Engineer: What surface does this antibody Fv cover on its target, a GyrI-like small molecule binding domain-containing protein from Spirosoma?

The target sequence is MYIERDKYDQLPFAIQTGALQLWGTLLASYQQANELHQLYQFNDFLAELHYNQQQQVVGISTFPVLIN

The starting design is VH: EVQLLESGGGLVQPGGSLRLTCATSGFTSFLYLMSWVRQAPGKGLEWVSSYLIHGSRTYYADSVKGRFTISRDNSKSTLSLHMNSLRAEDSALYFCAKYEWAPRTPAFVYSWGQGTLVTVSS VL: DIQMTQSPSTLSASVGDRVTITCRASQSIYAFLAWYQQKPGKAPKLLIYTTDRLQSGVPSRFSGSGSGTEFTLTISSLQPDDFATYYCQHEGSHFWTFGQGTKVEIK

Here is the predicted structure of the unmutated complex.
């Protein structure tokens, strides 16, 4: 499923996370300040999920892919 | 456009069961979120349960966890809330809500039904 | 779990007034907060999602702001159609949490 980053950023949060789970590629999982983060590639951009210590998704940030 | 129609409410004794149904004018294979939200007479909105398609993820408020089950019948374009071990504090108007996105639309689409009334009383 | 607290609980105002409603989250919810309007006997209507994004068909007199734990809904010039109850809602990916509501009444 293709969606441009600027349109993706306008989706409701639950739909953003669902889209990553369906069509994103998990690249990495890591801890920052004792909170889990997951980095996905989604189409032509990256998305990072932020979890709190109760493992609830509390944030998402998107970044353009620096190609080549 | 999508219209939601809730049904299955009624009067039930404590400890009883009900099945609420939310019919849509169309389910798609697109990404969507569906939720049940309830409102006791004269009170605020309270989230009950959500269904996130394609992740087979279901979520419940702590107050209903273990007693309520949300499910979807893809062949019938319906969302159901199976309610067991009902209590007086479950009495409320129950709304169904749907939020969805499809490719090539400029924004997401949402809708809420008019609600179905559940009364739990001896 | 995340709790949402609105203030004030009730607000009396006149047509033309600037109205501000505040919502506080018990922990950071980043920008993931929505505002709903509800009139008696009706389903809630989405006004604003993701803090400041106006839903299609909602008048531009409605606006939202904030981040983290503190958010506001502003009606720049109250109209007769705006007398209603307003709810903030954390747009969780796993769960939703509503504030207790703010009733806006005619003075």
């Amino acid at each position: 499923m293709y969606i441009e980053r600027d349109k993706y950023d306008q989706l409701p949060f639950a739909i953003q996370t669902g889209a990553l789970q369906l069509w994103g590629t998990l690249l990495a999982s890591y801890q920052q300040a004792n909170e889990l983060h997951q980095l996905y590639q989604f189409n032509d951009f990256l998305a990072e999920l932020h979890y709190n210590q109760q493992q609830q998704v509390v944030g998402i940030s998107t970044f353009p892919v620096l190609i080549n | 456009e999508v219209q939601l129609l809730e049904s299955g409410g009624g009067l039930v004794q404590p400890g009883g069961s009900l099945r609420l149904t939310c019919a849509t004018s169309g389910f798609t294979s697109f990404l969507y979120l569906m939720s049940w939200v309830r409102q006791a007479p004269g009170k605020g909105l309270e989230w009950v349960s959500s269904y996130l398609i394609h992740g087979s993820r279901t979520y419940y408020a702590d107050s209903v966890k273990g007693r309520f089950t949300i499910s979807r019948d893809n062949s019938k374009s319906t969302l159901s809330l199976h309610m067991n071990s009902l209590r007086a504090e479950d009495s409320a108007l129950y709304f169904c809500a749907k939020y969805e996105w499809a490719p090539r639309t400029p924004a997401f689409v949402y809708s809420w039904g008019q609600g179905t009334l559940v009364t739990v009383s001896s | 779990d995340i709790q949402m607290t609105q203030s004030p609980s009730t607000l009396s105002a006149s047509v033309g007034d600037r109205v501000t409603i505040t919502c506080r989250a018990s922990q950071s919810i980043y920008a993931f907060l929505a505002w709903y309007q509800q009139k008696p006997g009706k389903a809630p209507k989405l006004l604003i999602y993701t803090t400041d994004r106006l839903q299609s068909g909602v008048p531009s007199r409605f606006s939202g702001s904030g981040s983290g734990t503190e958010f506001t809904l502003t009606i720049s010039s109250l109209q007769p159609d705006d007398f209603a109850t307003y709810y903030c809602q954390h747009e969780g990916s796993h769960f939703w949490t509503f504030g207790q509501g703010t009733k806006v009444e005619i003075k």

Analyst: It covers a largely hydrophobic patch comprising the target's N-terminus, the helical region around Phe13 and Ile15, and a strand around Gly59. Numbering runs sequentially along each chain, and binder residues are marked VH or VL. All structures and binding effects here are computed, with none measured in a laboratory.

Engineer: VL Arg53 hydrogen-bonds to the target's Asp9 backbone and rests against Gln10. What does arginine 53 to serine do?

Analyst: It brings a predicted gain and becomes the reference. Serine only grazes Gln10, but the binder shifts: VH Trp101 reaches Ile15, VL Phe32 reaches Gln16 and VL Tyr49 meets Gln10, while VL Gln27 loses its bond to Asn52. A shorter side chain probably allows better seating.

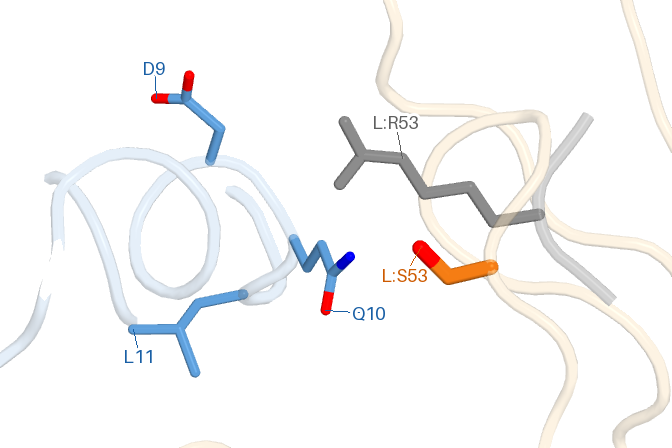
VL arginine 53 to serine near target Asp9, Gln10 and Leu11, with the old side chain gray, the new orange and the target blue. Here and below, any dashes link polar atoms that lie close in one sampled model; a bond that most other predictions lack is treated as absent in the text.

Engineer: VL His94 lies against the target's Gln56 and hydrogen-bonds to it. What about histidine 94 to tyrosine?

Analyst: The calculation is indifferent, so histidine stays. Tyrosine keeps both interactions, suggesting either polar ring serves.

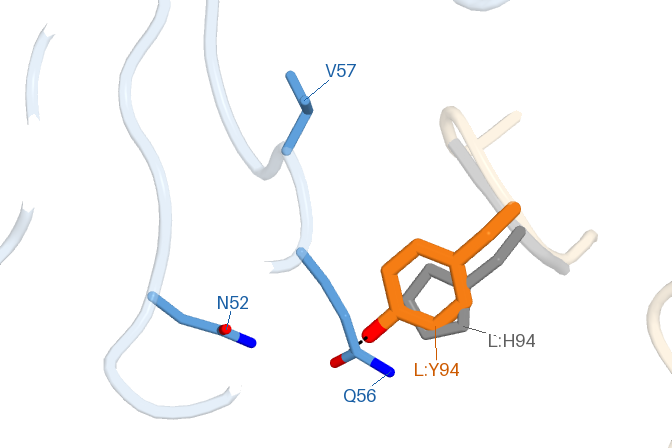
VL histidine 94 to tyrosine near target Asn52, Gln56 and Val57.

Engineer: VH Phe108 sits against the target's Pro12. And phenylalanine 108 to tyrosine?

Analyst: The modelled interface deteriorates. Tyrosine keeps Pro12 and adds Leu11, but its hydroxyl may be poorly accommodated among nonpolar neighbours.

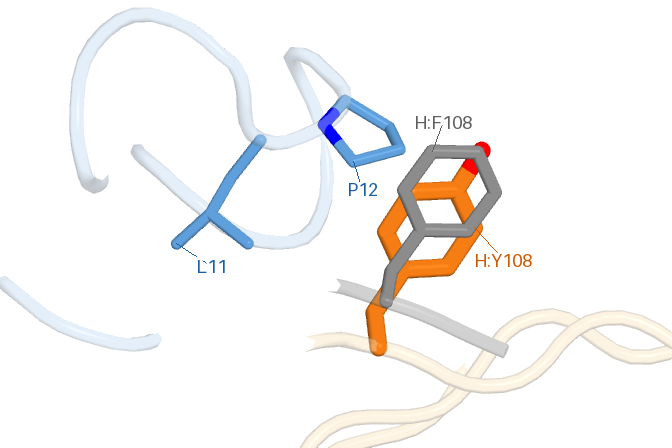
VH phenylalanine 108 to tyrosine beside target Leu11 and Pro12.

Engineer: VH Leu31 contacts the target's Ile15, Gly18, Ala19 and Trp23. How does leucine 31 to glutamine fare?

Analyst: It is predicted to impair binding, and the binder can no longer be placed reliably. A polar amide is probably a poor partner for this greasy helix face.

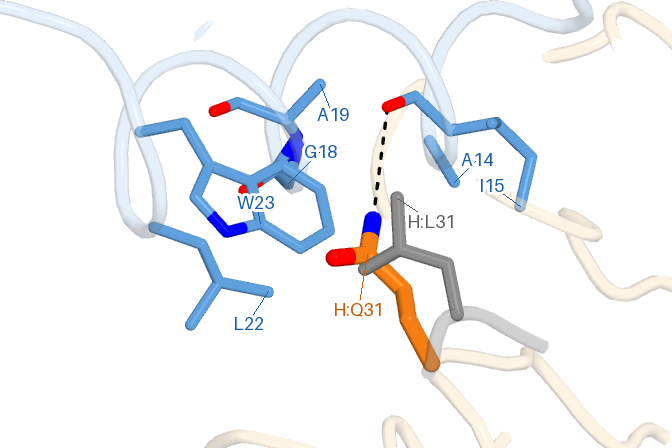
VH leucine 31 to glutamine near target Ile15, Gly18, Ala19 and Trp23.

Engineer: VL Glu91 touches the target's Pro12 and Phe13 and hydrogen-bonds to the Phe13 backbone. What follows from glutamate 91 to valine?

Analyst: A large predicted loss, with no dependable binding orientation. Valine's side chain cannot accept that hydrogen bond, which may be an anchor.

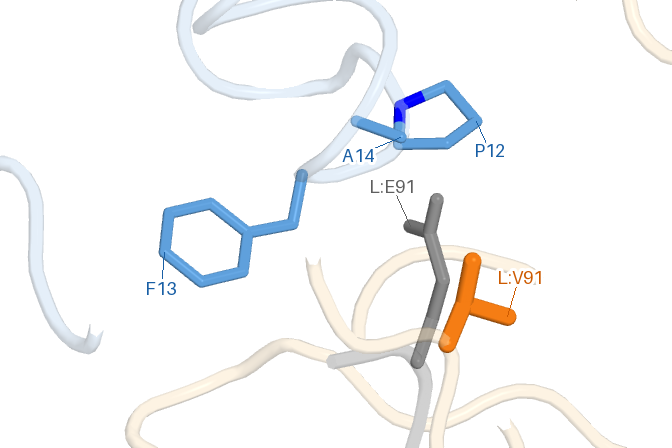
VL glutamate 91 to valine near target Pro12, Phe13 and Ala14.

Engineer: VH Pro103 rests on the target's Met1. What about proline 103 to isoleucine?

Analyst: The calculation disfavors it and leaves the binder's position uncertain. Both residues are nonpolar, so proline's value may lie in shaping CDR-H3.

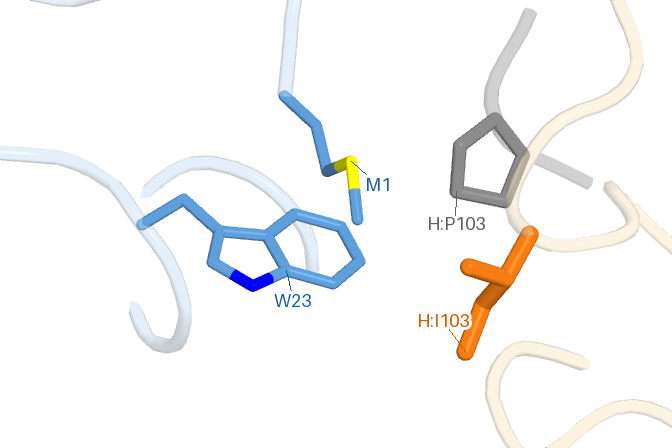
VH proline 103 to isoleucine, overlaid on the earlier pose, near target Met1 and Trp23.

Engineer: VH Arg104 has no consistent contact with the target. Does arginine 104 to leucine matter?

Analyst: Predicted binding is essentially unchanged, and arginine stays. Leucine finds no lasting contact either, which likely explains the tolerance.

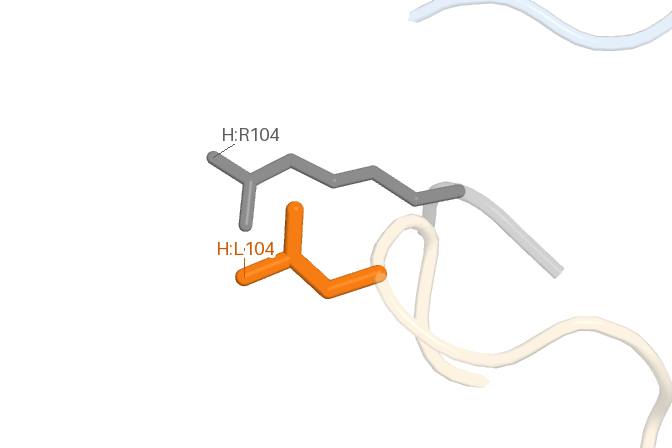
VH arginine 104 to leucine, with no target residue close enough to show.

Engineer: The next candidate pairs VH tryptophan 101 to phenylalanine with VL phenylalanine 32 to tyrosine. The tryptophan touches the target's Ile3, Leu11, Ile15 and Trp23, and the phenylalanine its Phe13, Gln16 and Ile60.

Analyst: The modelled interface improves greatly, and both changes enter the reference. VH Phe101 keeps those contacts except Trp23. VL Tyr32 lies against Phe13, Gln16 and Gly59 and hydrogen-bonds to Gln16 and the Ile60 backbone. VH Leu33 also reaches Ala14. The new bonds are a plausible cause, but neither change can be credited alone.

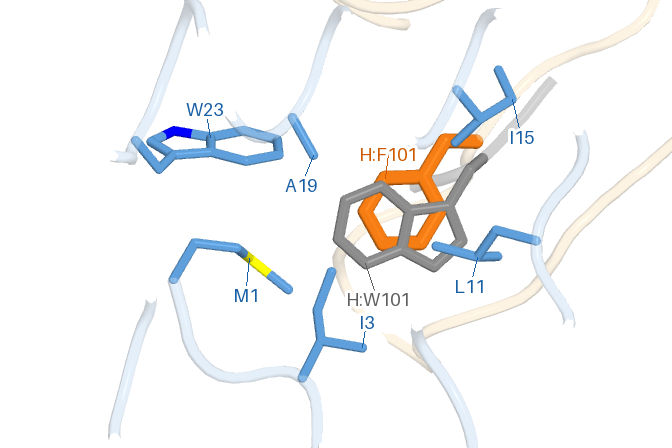
VH tryptophan 101 to phenylalanine near target Ile3, Leu11, Ile15 and Trp23.

Engineer: VH Gly55 just brushes the target's Gln21, as VL Gly92 does its Phe13. What about VH glycine 55 to histidine with VL glycine 92 to alanine?

Analyst: Together they give a predicted loss. Histidine gains a hydrogen bond to Gln21, alanine still hardly meets Phe13, and VL Ser93 loses Val57. Either loop may need glycine's compactness or backbone freedom.

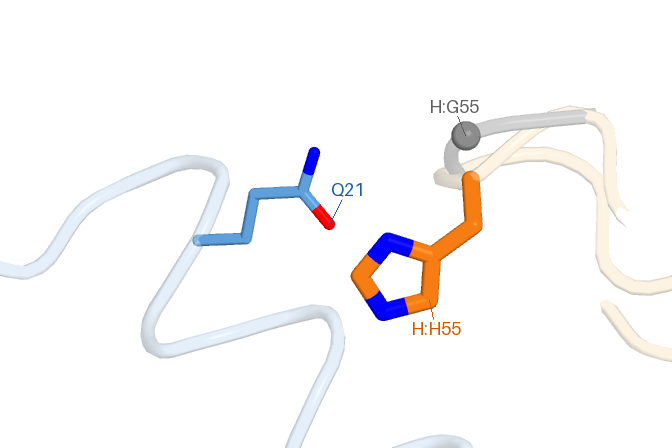
VH glycine 55 to histidine beside target Gln21.

Engineer: VL Ser53 only skims the target's Gln10. How does serine 53 to lysine compare?

Analyst: It is predicted to impair binding severely. Lysine scarcely reaches Asp9, and the binder shifts, separating VH Phe101 from Ile15 and breaking the bond between VL Tyr32 and Gln16. As with arginine, a long, positive side chain seems unsuitable here, despite the nearby aspartate.

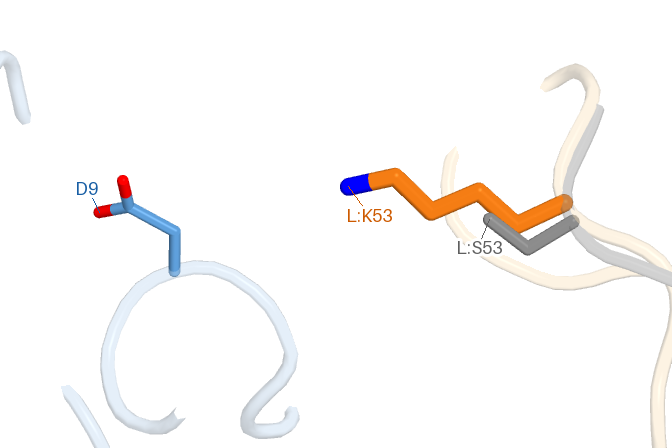
VL serine 53 to lysine near target Asp9, with the old binder overlaid on the new pose.

Engineer: VL Tyr30 covers the target's His50, Val58 and Gly59, while VL Tyr32 has its bonds to Gln16 and Ile60. What about tyrosine 30 to phenylalanine with tyrosine 32 to phenylalanine?

Analyst: The pair is strongly disfavored by the calculation. Both rings keep their packing, but position 32 loses both hydrogen bonds. That points to the Tyr32 hydroxyl, although the other may contribute too.

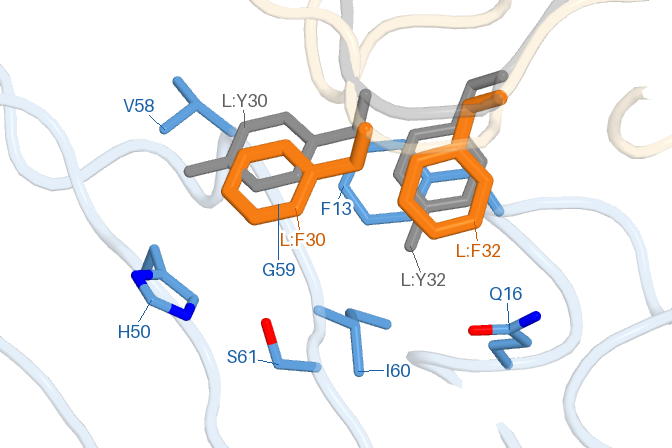
VL tyrosine 30 to phenylalanine and tyrosine 32 to phenylalanine near target Gln16, His50, Val58 and Ile60.

Engineer: And VL tyrosine 30 to arginine alone, replacing the ring on the target's His50, Val58 and Gly59?

Analyst: The modelled interface deteriorates sharply. Arginine keeps only Gly59 of those three and bonds to the Ile60 backbone, while VL Tyr32 loses its own bond there. It may be competing with its neighbour while covering the strand less well.

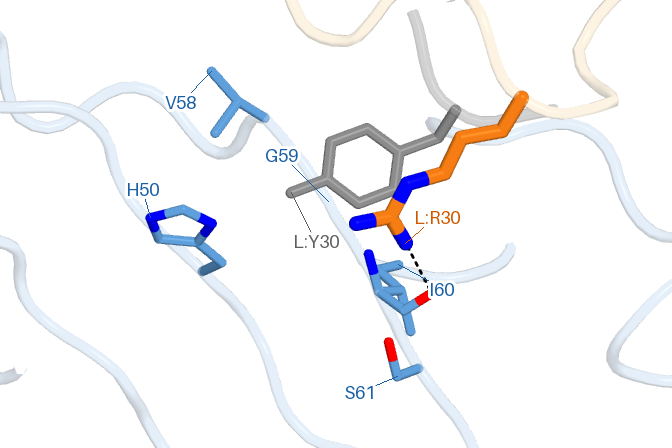
VL tyrosine 30 to arginine near target His50, Val58, Gly59 and Ile60.

Engineer: VH Ala107 makes no regular contact with the target. What does alanine 107 to serine do?

Analyst: It is predicted to improve binding and joins the reference. Serine merely brushes Leu11, while VH Tyr99 gains Pro12 and VH Phe101 loses Leu11. The contacts offer no clear explanation, though CDR-H3 may settle differently.

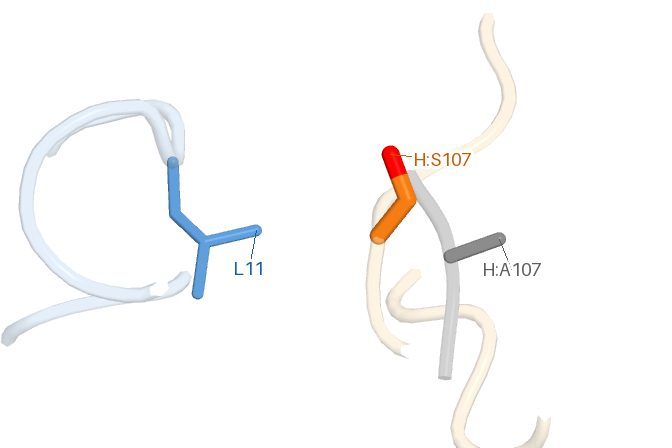
VH alanine 107 to serine near target Leu11.

Engineer: VH Phe30 has only a glancing contact with the target's Leu22. And phenylalanine 30 to tyrosine?

Analyst: The result is a large predicted loss. Tyrosine touches Leu22 just as lightly, VH Phe101 trades Met1 for Leu11, and VL Tyr30 gains a bond to His50. These differences do not explain so large an effect.

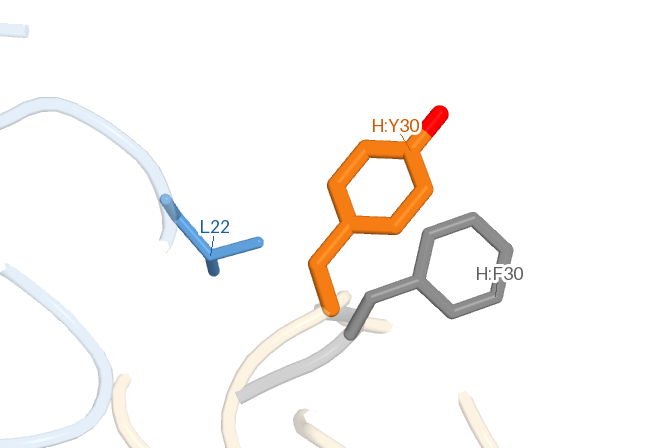
VH phenylalanine 30 to tyrosine near target Leu22.

Engineer: In this reference, VL Tyr30 still covers the target's His50, Val58 and Gly59. How does tyrosine 30 to arginine fare here?

Analyst: The calculation disfavors it. Arginine now hydrogen-bonds to His50 and Ser61, but leaves Val58, and VL Tyr32 loses its packing against Gln16. In both settings, new bonds apparently fail to make up for losing the ring and disturbing Tyr32.

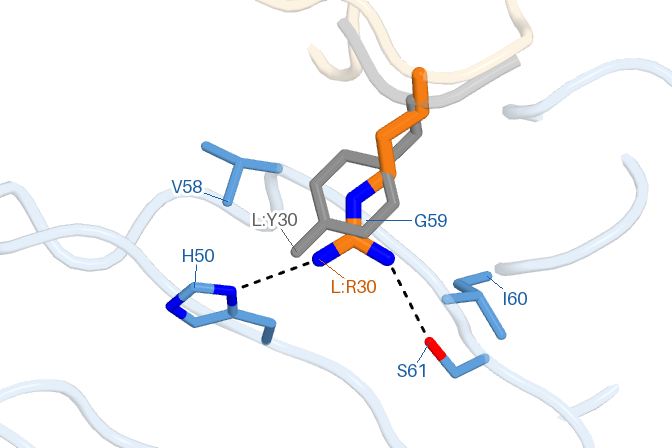
VL tyrosine 30 to arginine near target His50, Val58, Gly59 and Ser61.

Engineer: VL Gly92 makes faint contact with the target's Phe13. What about glycine 92 to glutamate?

Analyst: Predicted binding is badly impaired. Glutamate reaches Val58, but the binder moves, and VH His54, VH Phe101 and VL Tyr32 lose Gly18, Trp23 and Gly59 respectively. There may be little room for a side chain, which also fits the candidate containing alanine here.

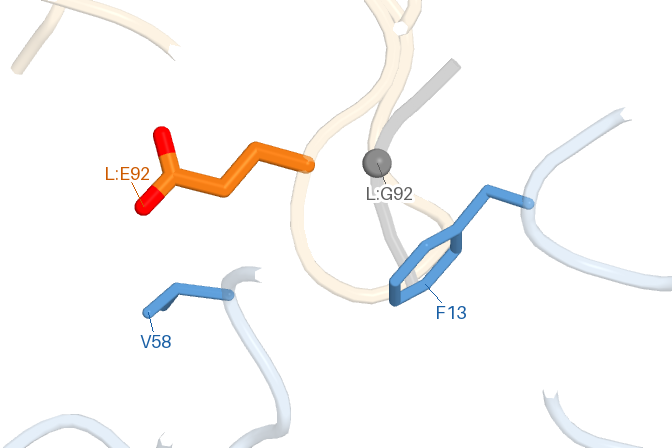
VL glycine 92 to glutamate near target Phe13 and Val58.

Engineer: Which design is best overall?

Analyst: The one combining VL arginine 53 to serine, VL phenylalanine 32 to tyrosine, VH tryptophan 101 to phenylalanine and VH alanine 107 to serine. It shows a large predicted gain over the start, with moderate confidence in the modelled interface.

Its sequence is VH: EVQLLESGGGLVQPGGSLRLTCATSGFTSFLYLMSWVRQAPGKGLEWVSSYLIHGSRTYYADSVKGRFTISRDNSKSTLSLHMNSLRAEDSALYFCAKYEFAPRTPSFVYSWGQGTLVTVSS VL: DIQMTQSPSTLSASVGDRVTITCRASQSIYAYLAWYQQKPGKAPKLLIYTTDSLQSGVPSRFSGSGSGTEFTLTISSLQPDDFATYYCQHEGSHFWTFGQGTKVEIK

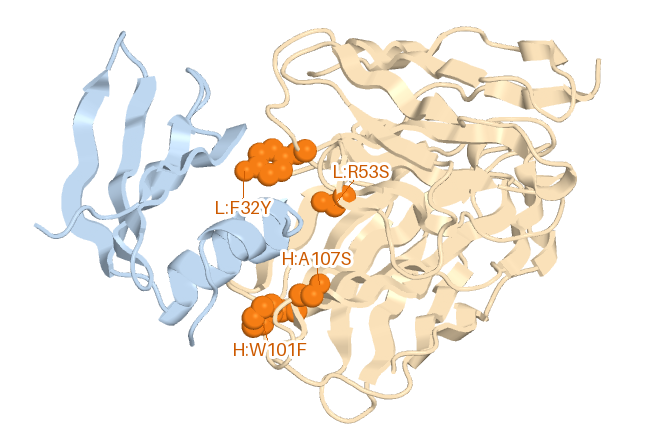
The final complex, with the target pale blue, the binder pale orange and the changed side chains as orange spheres.

Engineer: What does this target want from a binder?

Analyst: The predictions favor nonpolar side chains on its hydrophobic patch: VH Leu31 against Ile15, Ala19 and Trp23, VH Phe101 against Met1, Ile3, Ile15 and Trp23, VH Pro103 on Met1, and VH Phe108 on Pro12. Exposed backbone calls for polar partners, with VL Glu91 bonding to Phe13 and Ala14, and VL Tyr32 to Ile60 as well as to residue Gln16. An aromatic VL Tyr30 suits the strands, and small residues suit VL 53, VL 92 and VH 107, the last preferably serine.

They argue against long, positive side chains at VL 30 and 53, added hydroxyls at VH 30 and 108, glutamine at VH 31, and replacing VL Glu91 or VH Pro103 with a branched hydrophobe. An extra hydrogen bond is not enough for a predicted gain when it comes with disturbed packing nearby.